# Minibinder design review: VCBS repeat-containing protein

The target was a VCBS repeat-containing protein from Alphaproteobacteria.

Target sequence: MDGKLMPRIILIQMVTIMLATLPTSGFASSPLAAQKLSQAQSTCTTSGGKFDAGQAVQHMDVNGDGQDDLIIDADQFSCSTAPNMFRGTGGSELTIKVGDVVIEELAQRWEIIDLFYHKLLLLGRHGGFCKQPGFVACFEALVFHEGAWQTVGPRD

Starting binder sequence: QKMLSPEELKKSLIRLLRFIKENNNFDKDEIDELIREIEEKEEKDEEKMMEFLEKMKKKIEKAFRERFLDFFKEP

In silico complex, binder last:
Amino acid sequence: MDGKLMPRIILIQMVTIMLATLPTSGFASSPLAAQKLSQAQSTCTTSGGKFDAGQAVQHMDVNGDGQDDLIIDADQFSCSTAPNMFRGTGGSELTIKVGDVVIEELAQRWEIIDLFYHKLLLLGRHGGFCKQPGFVACFEALVFHEGAWQTVGPRD
Amino acid sequence: QKMLSPEELKKSLIRLLRFIKENNNFDKDEIDELIREIEEKEEKDEEKMMEFLEKMKKKIEKAFRERFLDFFKEP
């Protein structure tokens, strides 16, 4: 009993312990996302709060090339001690990475739509972005074309 | 990029108009009327539905030309 059963019991316990130590960070996919989440978490915990990234990290094709791109929507962040820590009058930071190109936009709302031959990034913004008073709602549409985000509109 | 079906394009035009309505101080009745016209269109012929949706695109461009950039030009 003692010599034969002891080795088998120890082996079973060791396998069980290893399974219980599986990592919980299965969604950290990008250095940029890790950096943004870490910075936001540090800001929140310095205030004494608990940080929650929510659904901030998203993967979708934003330019129609069949490759998923990275979106980090800070509007999804929360801090237990300061509900508006990541939201201001101009909205929240929206970070989009397409290949090596990264943009950071302040937006009150955003959406990606397919329209005819394009994927469009729609931004609802503070009126100052449209050279209007801040209370006047401002709308912009952008397309990723030739390695950059471009405002879609008529030529003057 | 894949061509949108008429149903997909109809939904996208309505999403665009709803986004404009929420993010501008335009006459919301004008936007609602455009949405209603698209939603209530009954046409089973896909080619004719596409012709209608192209006309609606032009109406949207005209209605918002002075406030927006042209969203429908090819890059």

All complexes were modeled, and every binding outcome is a prediction rather than a measurement.

## The binder's C-terminal tail

The first candidate carried E66L, replacing a tail glutamate that had no stable contact with the target. The predicted hold became far tighter, and this became the current lead. The pose shifted, L66 settled against target F139, V152, G153 and P154, and binder R65 and R67 formed backbone hydrogen bonds with target R155 and V152, respectively. Leucine probably suited this nonpolar patch better than a charged carboxylate, drawing the neighboring backbone into place.

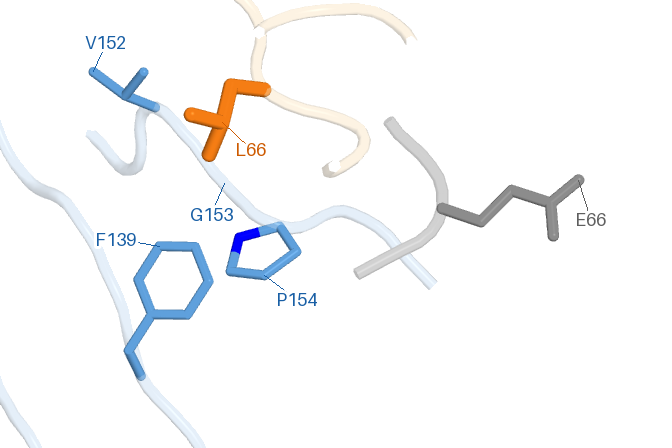
E66L beside target F139, V152, G153 and P154, with the old side chain gray, the new one orange and target residues blue. These views use one predicted model apiece and draw its polar contacts as dashes; a bond that most other predictions lack is treated as absent in the text.

Next, F68D replaced a phenylalanine that lay against target L115, L120 and V152. The mutation was predicted to be favorable and was carried forward. D68 made no lasting contact, but binder L69 now reached target L115, and binder R67 rested on target V152. An aspartate that prefers solvent may have let its neighbors fit the surface better.

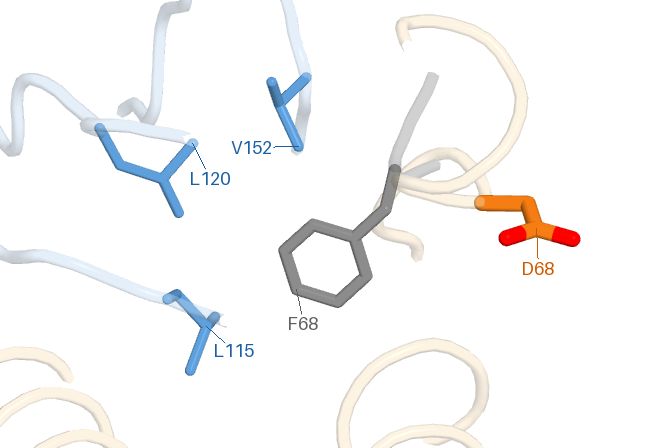
F68D with target L115, L120 and V152.

R65E and F72Y were tried together. R65 had contacted target P154 and hydrogen-bonded to R155; F72 had touched target V143, H145, Q150 and V152. Binding dropped, per the model, and the lead stood. E65 only grazed the target, losing the R155 bonds, while Y72 left V152 and moved its backbone hydrogen bond from target H145 to H118. Either mutation could have been responsible.

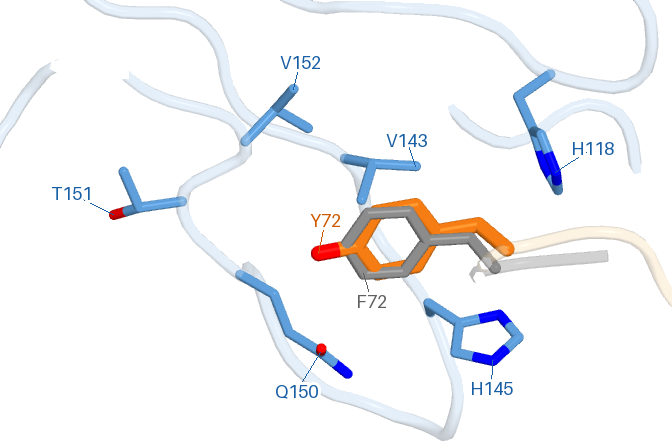
F72Y with target H118, V143, H145, Q150, T151 and V152.

L66G and F72I changed the leucine on target F139 and G153 and the phenylalanine beside target H145. The modeled hold was far looser, and neither was kept. In a different pose, G66 merely brushed target Y117 and I72 touched only target V152. Glycine plausibly removed an anchor and slackened the tail, although its effect was not isolated.

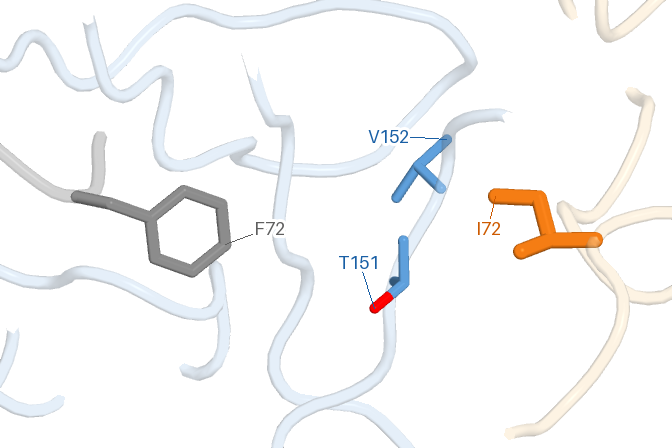
F72I with target T151 and V152.

F72L alone removed the ring resting on target V143, H145, Q150 and V152. It had essentially no predicted effect and was not adopted. L72 moved to target L115, F116 and H118 and formed a backbone hydrogen bond with Y117. The tail apparently had an alternative resting place of similar value.

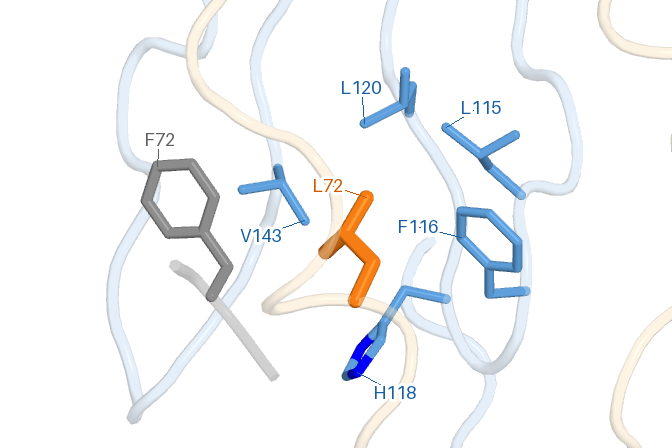
F72L with target L115, F116, H118, L120 and V143.

## Around target F116 and F139

K57H and L66H replaced a lysine in the third helix, which touched target F116, and the leucine on target F139 and G153. Computed binding fell sharply, leaving the lead unchanged. H57 contacted target L115 and F116, but H66 found no steady partner, and binder R65 lost its backbone pairing with target R155. A polar ring likely fitted poorly at position 66, though K57H may have contributed.

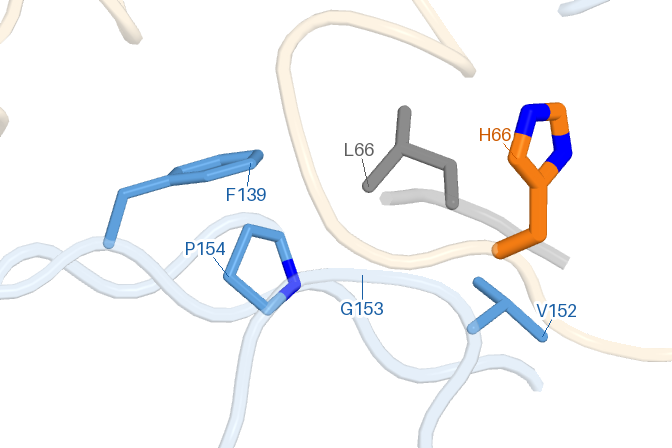
L66H with target F139, V152, G153 and P154.

I20F enlarged an isoleucine in the first helix that sat against target F139. The prediction was strongly unfavorable, so I20 stayed. F20 still touched F139, but binder N23 lost its backbone hydrogen bond to that residue, and binder L66 lost contact with it too. The larger ring probably crowded a site that several binder residues shared.

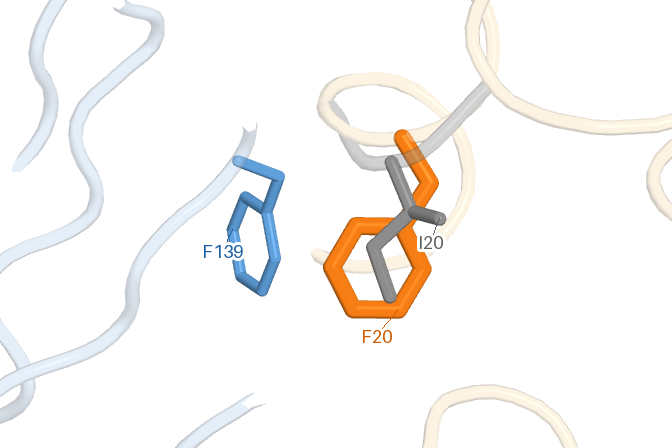
I20F with target F139.

L66Y, on its own, exchanged the leucine contacting target F139 and G153 for tyrosine. The expected hold was much looser, and leucine was retained. Y66 only skimmed target F139 and P154. Together with the glutamate, glycine and histidine variants, this suggested that the site favored a medium-sized, nonpolar side chain.

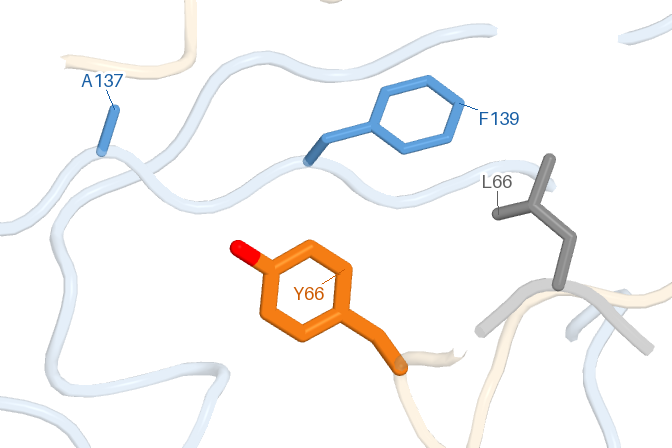
L66Y with target A137 and F139.

## The target surface from L115 to L120

L69Y altered a tail leucine that touched target L115, L120 and V152 and made a backbone hydrogen bond to H118. Binding declined in the model, and the candidate was set aside. Y69 contacted target L115, H118 and L120 but lost V152 and the hydrogen bond, while binder F72 lost its bond to target H145. The added bulk may have displaced the tail downstream.

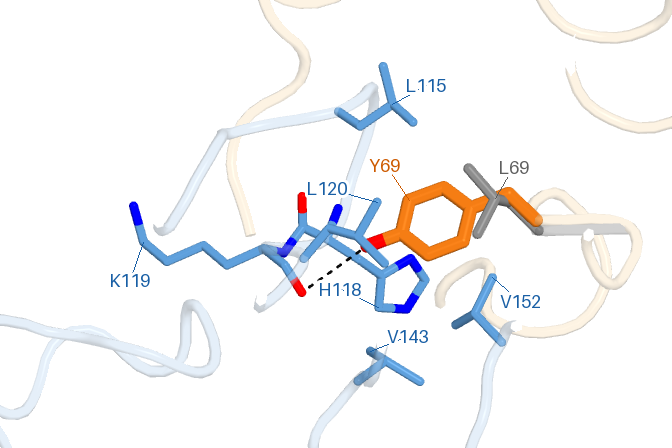
L69Y with target L115, H118, K119, L120, V143 and V152.

L13Y made the same substitution in the first helix, where leucine met target L115. No appreciable effect was predicted, and the lead kept L13. Y13 still met L115, while other contacts were traded elsewhere. This position seemed to have room for a ring without profiting from it.

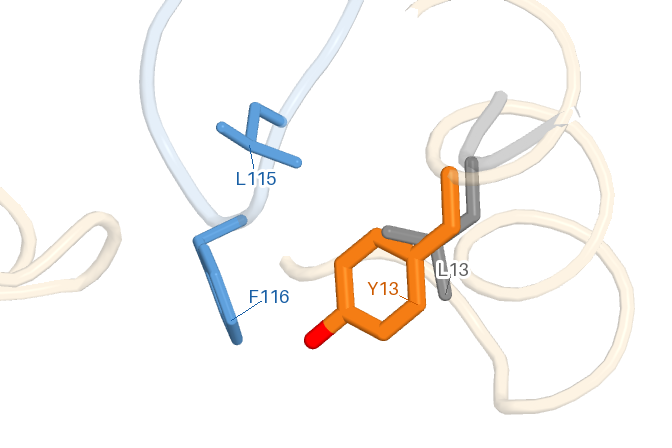
L13Y with target L115 and F116.

## The binder's terminal loops

Near the N-terminus, M3P replaced a methionine lying on target F116 and Y117. The predicted hold was neither tighter nor looser, so M3 remained. P3 kept only Y117, and binder L4 gained target L115. Methionine's longer reach was evidently minor or easily compensated.

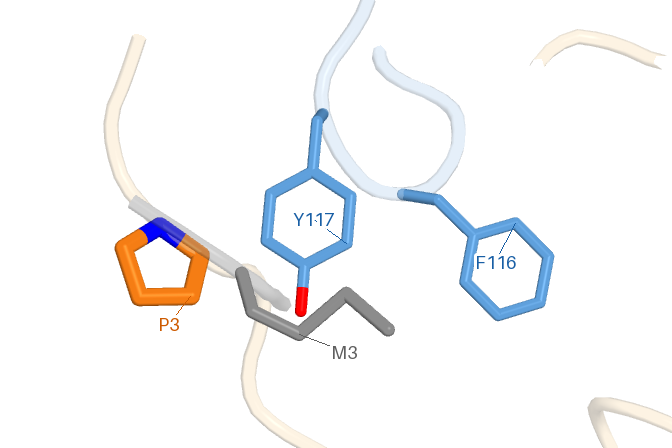
M3P with target F116 and Y117.

At the other end, E74S replaced a glutamate that scarcely reached target H145. Modeled binding held steady, and the mutation was not kept. S74 had no persistent contact, suggesting that this position contributed little with either side chain.

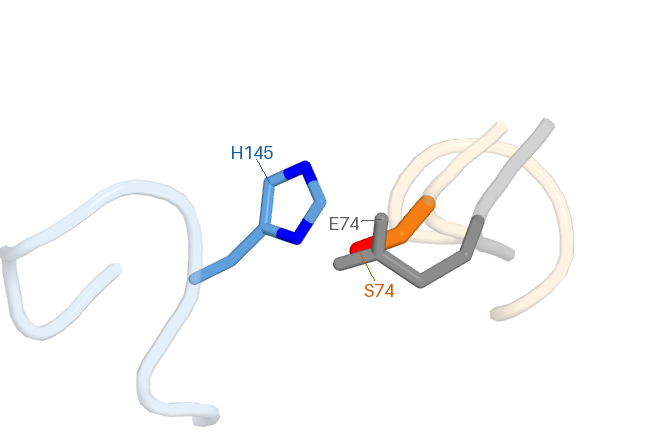
E74S with target H145.

R65P replaced the arginine that lay along target P154 and R155 and hydrogen-bonded to the latter's backbone. It was computed to be unfavorable and was dropped. P65 preserved the backbone pairing with R155 but lost the other hydrogen bond and the close contact with both residues. Proline's rigid ring may have kept the tail from lying snugly there.

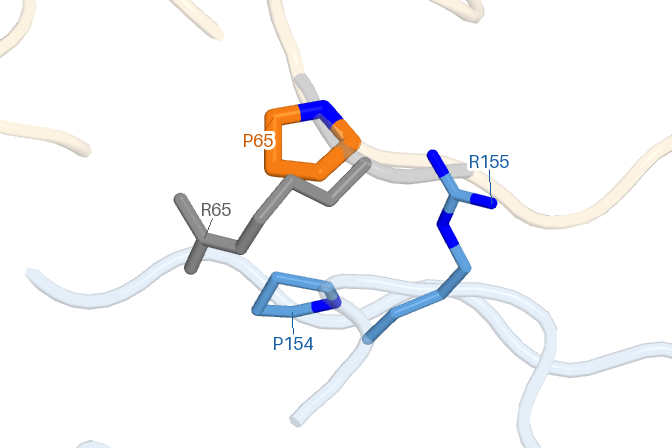
R65P with target P154 and R155.

## The third helix and the binder's loops

N24S and K57F came together, changing a loop asparagine on target F139 and the helical lysine on target F116. The predicted hold tightened, and this candidate became the current lead. F57 covered target L115 and F116, whereas S24 only brushed target A137, C138 and F139. Binder F26 gained target P154, and binder L66 slipped off target F139. A phenyl ring against two hydrophobic residues offered a plausible explanation, but neither mutation was tested alone.

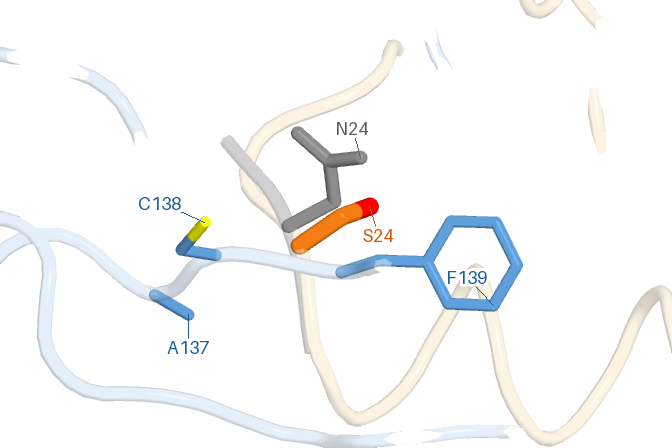
N24S with target A137, C138 and F139.

On that lead, R65A shortened the arginine contacting target P154 and R155. Binding stayed level, per the model, and R65 was kept. A65 retained contact with both residues and the backbone pairing with R155. Compared with the glutamate and proline variants, this implied that a close backbone fit mattered more than positive charge.

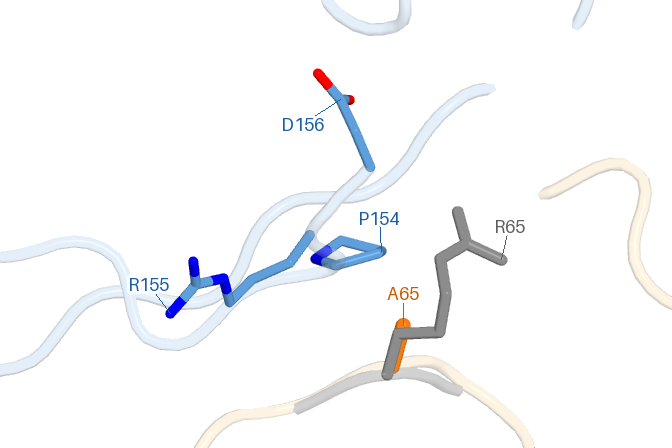
R65A with target P154, R155 and D156.

M3P was then combined with L69P. M3 had touched target F116 and Y117, and L69 had touched target L115, H118, L120 and V152. The pair was predicted to be about neutral and was not carried forward. P3 kept Y117, P69 had no stable contact, and binder F72 moved from target V143 to F116. The contacts did not readily explain why proline was tolerated at position 69 when tyrosine had not been.

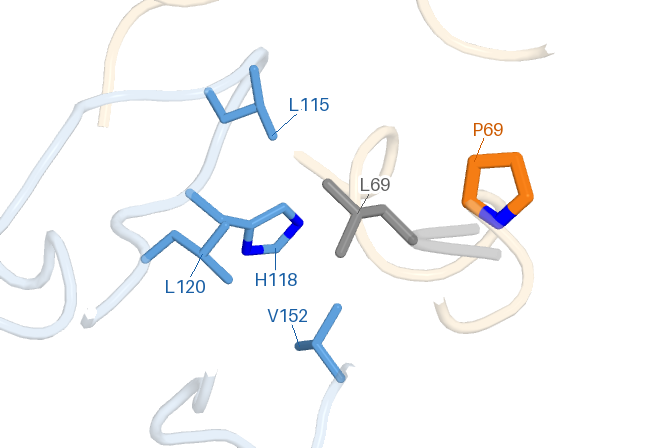
L69P with target L115, H118, L120 and V152.

## The whole interface

The best candidate overall carried N24S, K57F, E66L and F68D. It was predicted to bind far better than the starting design, with a confidently modeled interface.

Final binder sequence: QKMLSPEELKKSLIRLLRFIKENSNFDKDEIDELIREIEEKEEKDEEKMMEFLEKMFKKIEKAFRLRDLDFFKEP

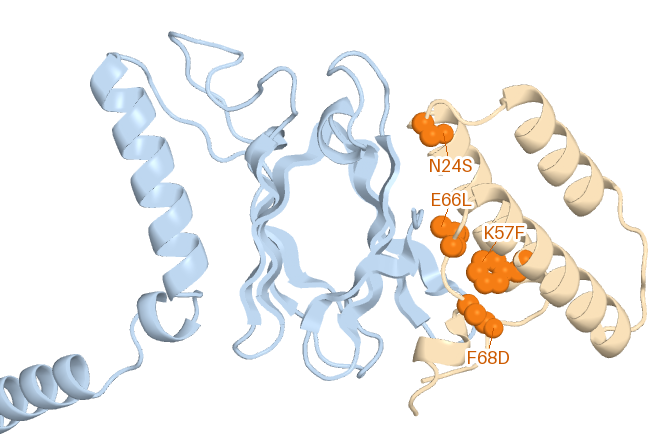
The final complex, with the target pale blue, the binder pale orange and side chains that differ from the start as orange spheres.

The predictions favored a largely hydrophobic interface edged with hydrogen bonds. In the binder's first helix, L16 and F19 covered target L122 and F139, and R15 formed a salt bridge with target E111, although none of these was varied. Isoleucine was strongly preferred to phenylalanine at binder position 20. Phenylalanine at 57, facing target L115 and F116, was favored in combination with serine at 24.

In the binder's tail, the clearest preference was for leucine at 66, flanked by backbone pairing with target V152 and R155. Aspartate outranked phenylalanine at 68, and either arginine or alanine served at 65. Positions 3, 13 and 74 tolerated the substitutions tried, and 72 accepted leucine. The predictions argued against proline at 65, bulky rings at 20, 66 or 69, and glutamate at 66. Glycine or histidine at 66 and glutamate at 65 also looked best avoided, though that evidence came only from paired mutations.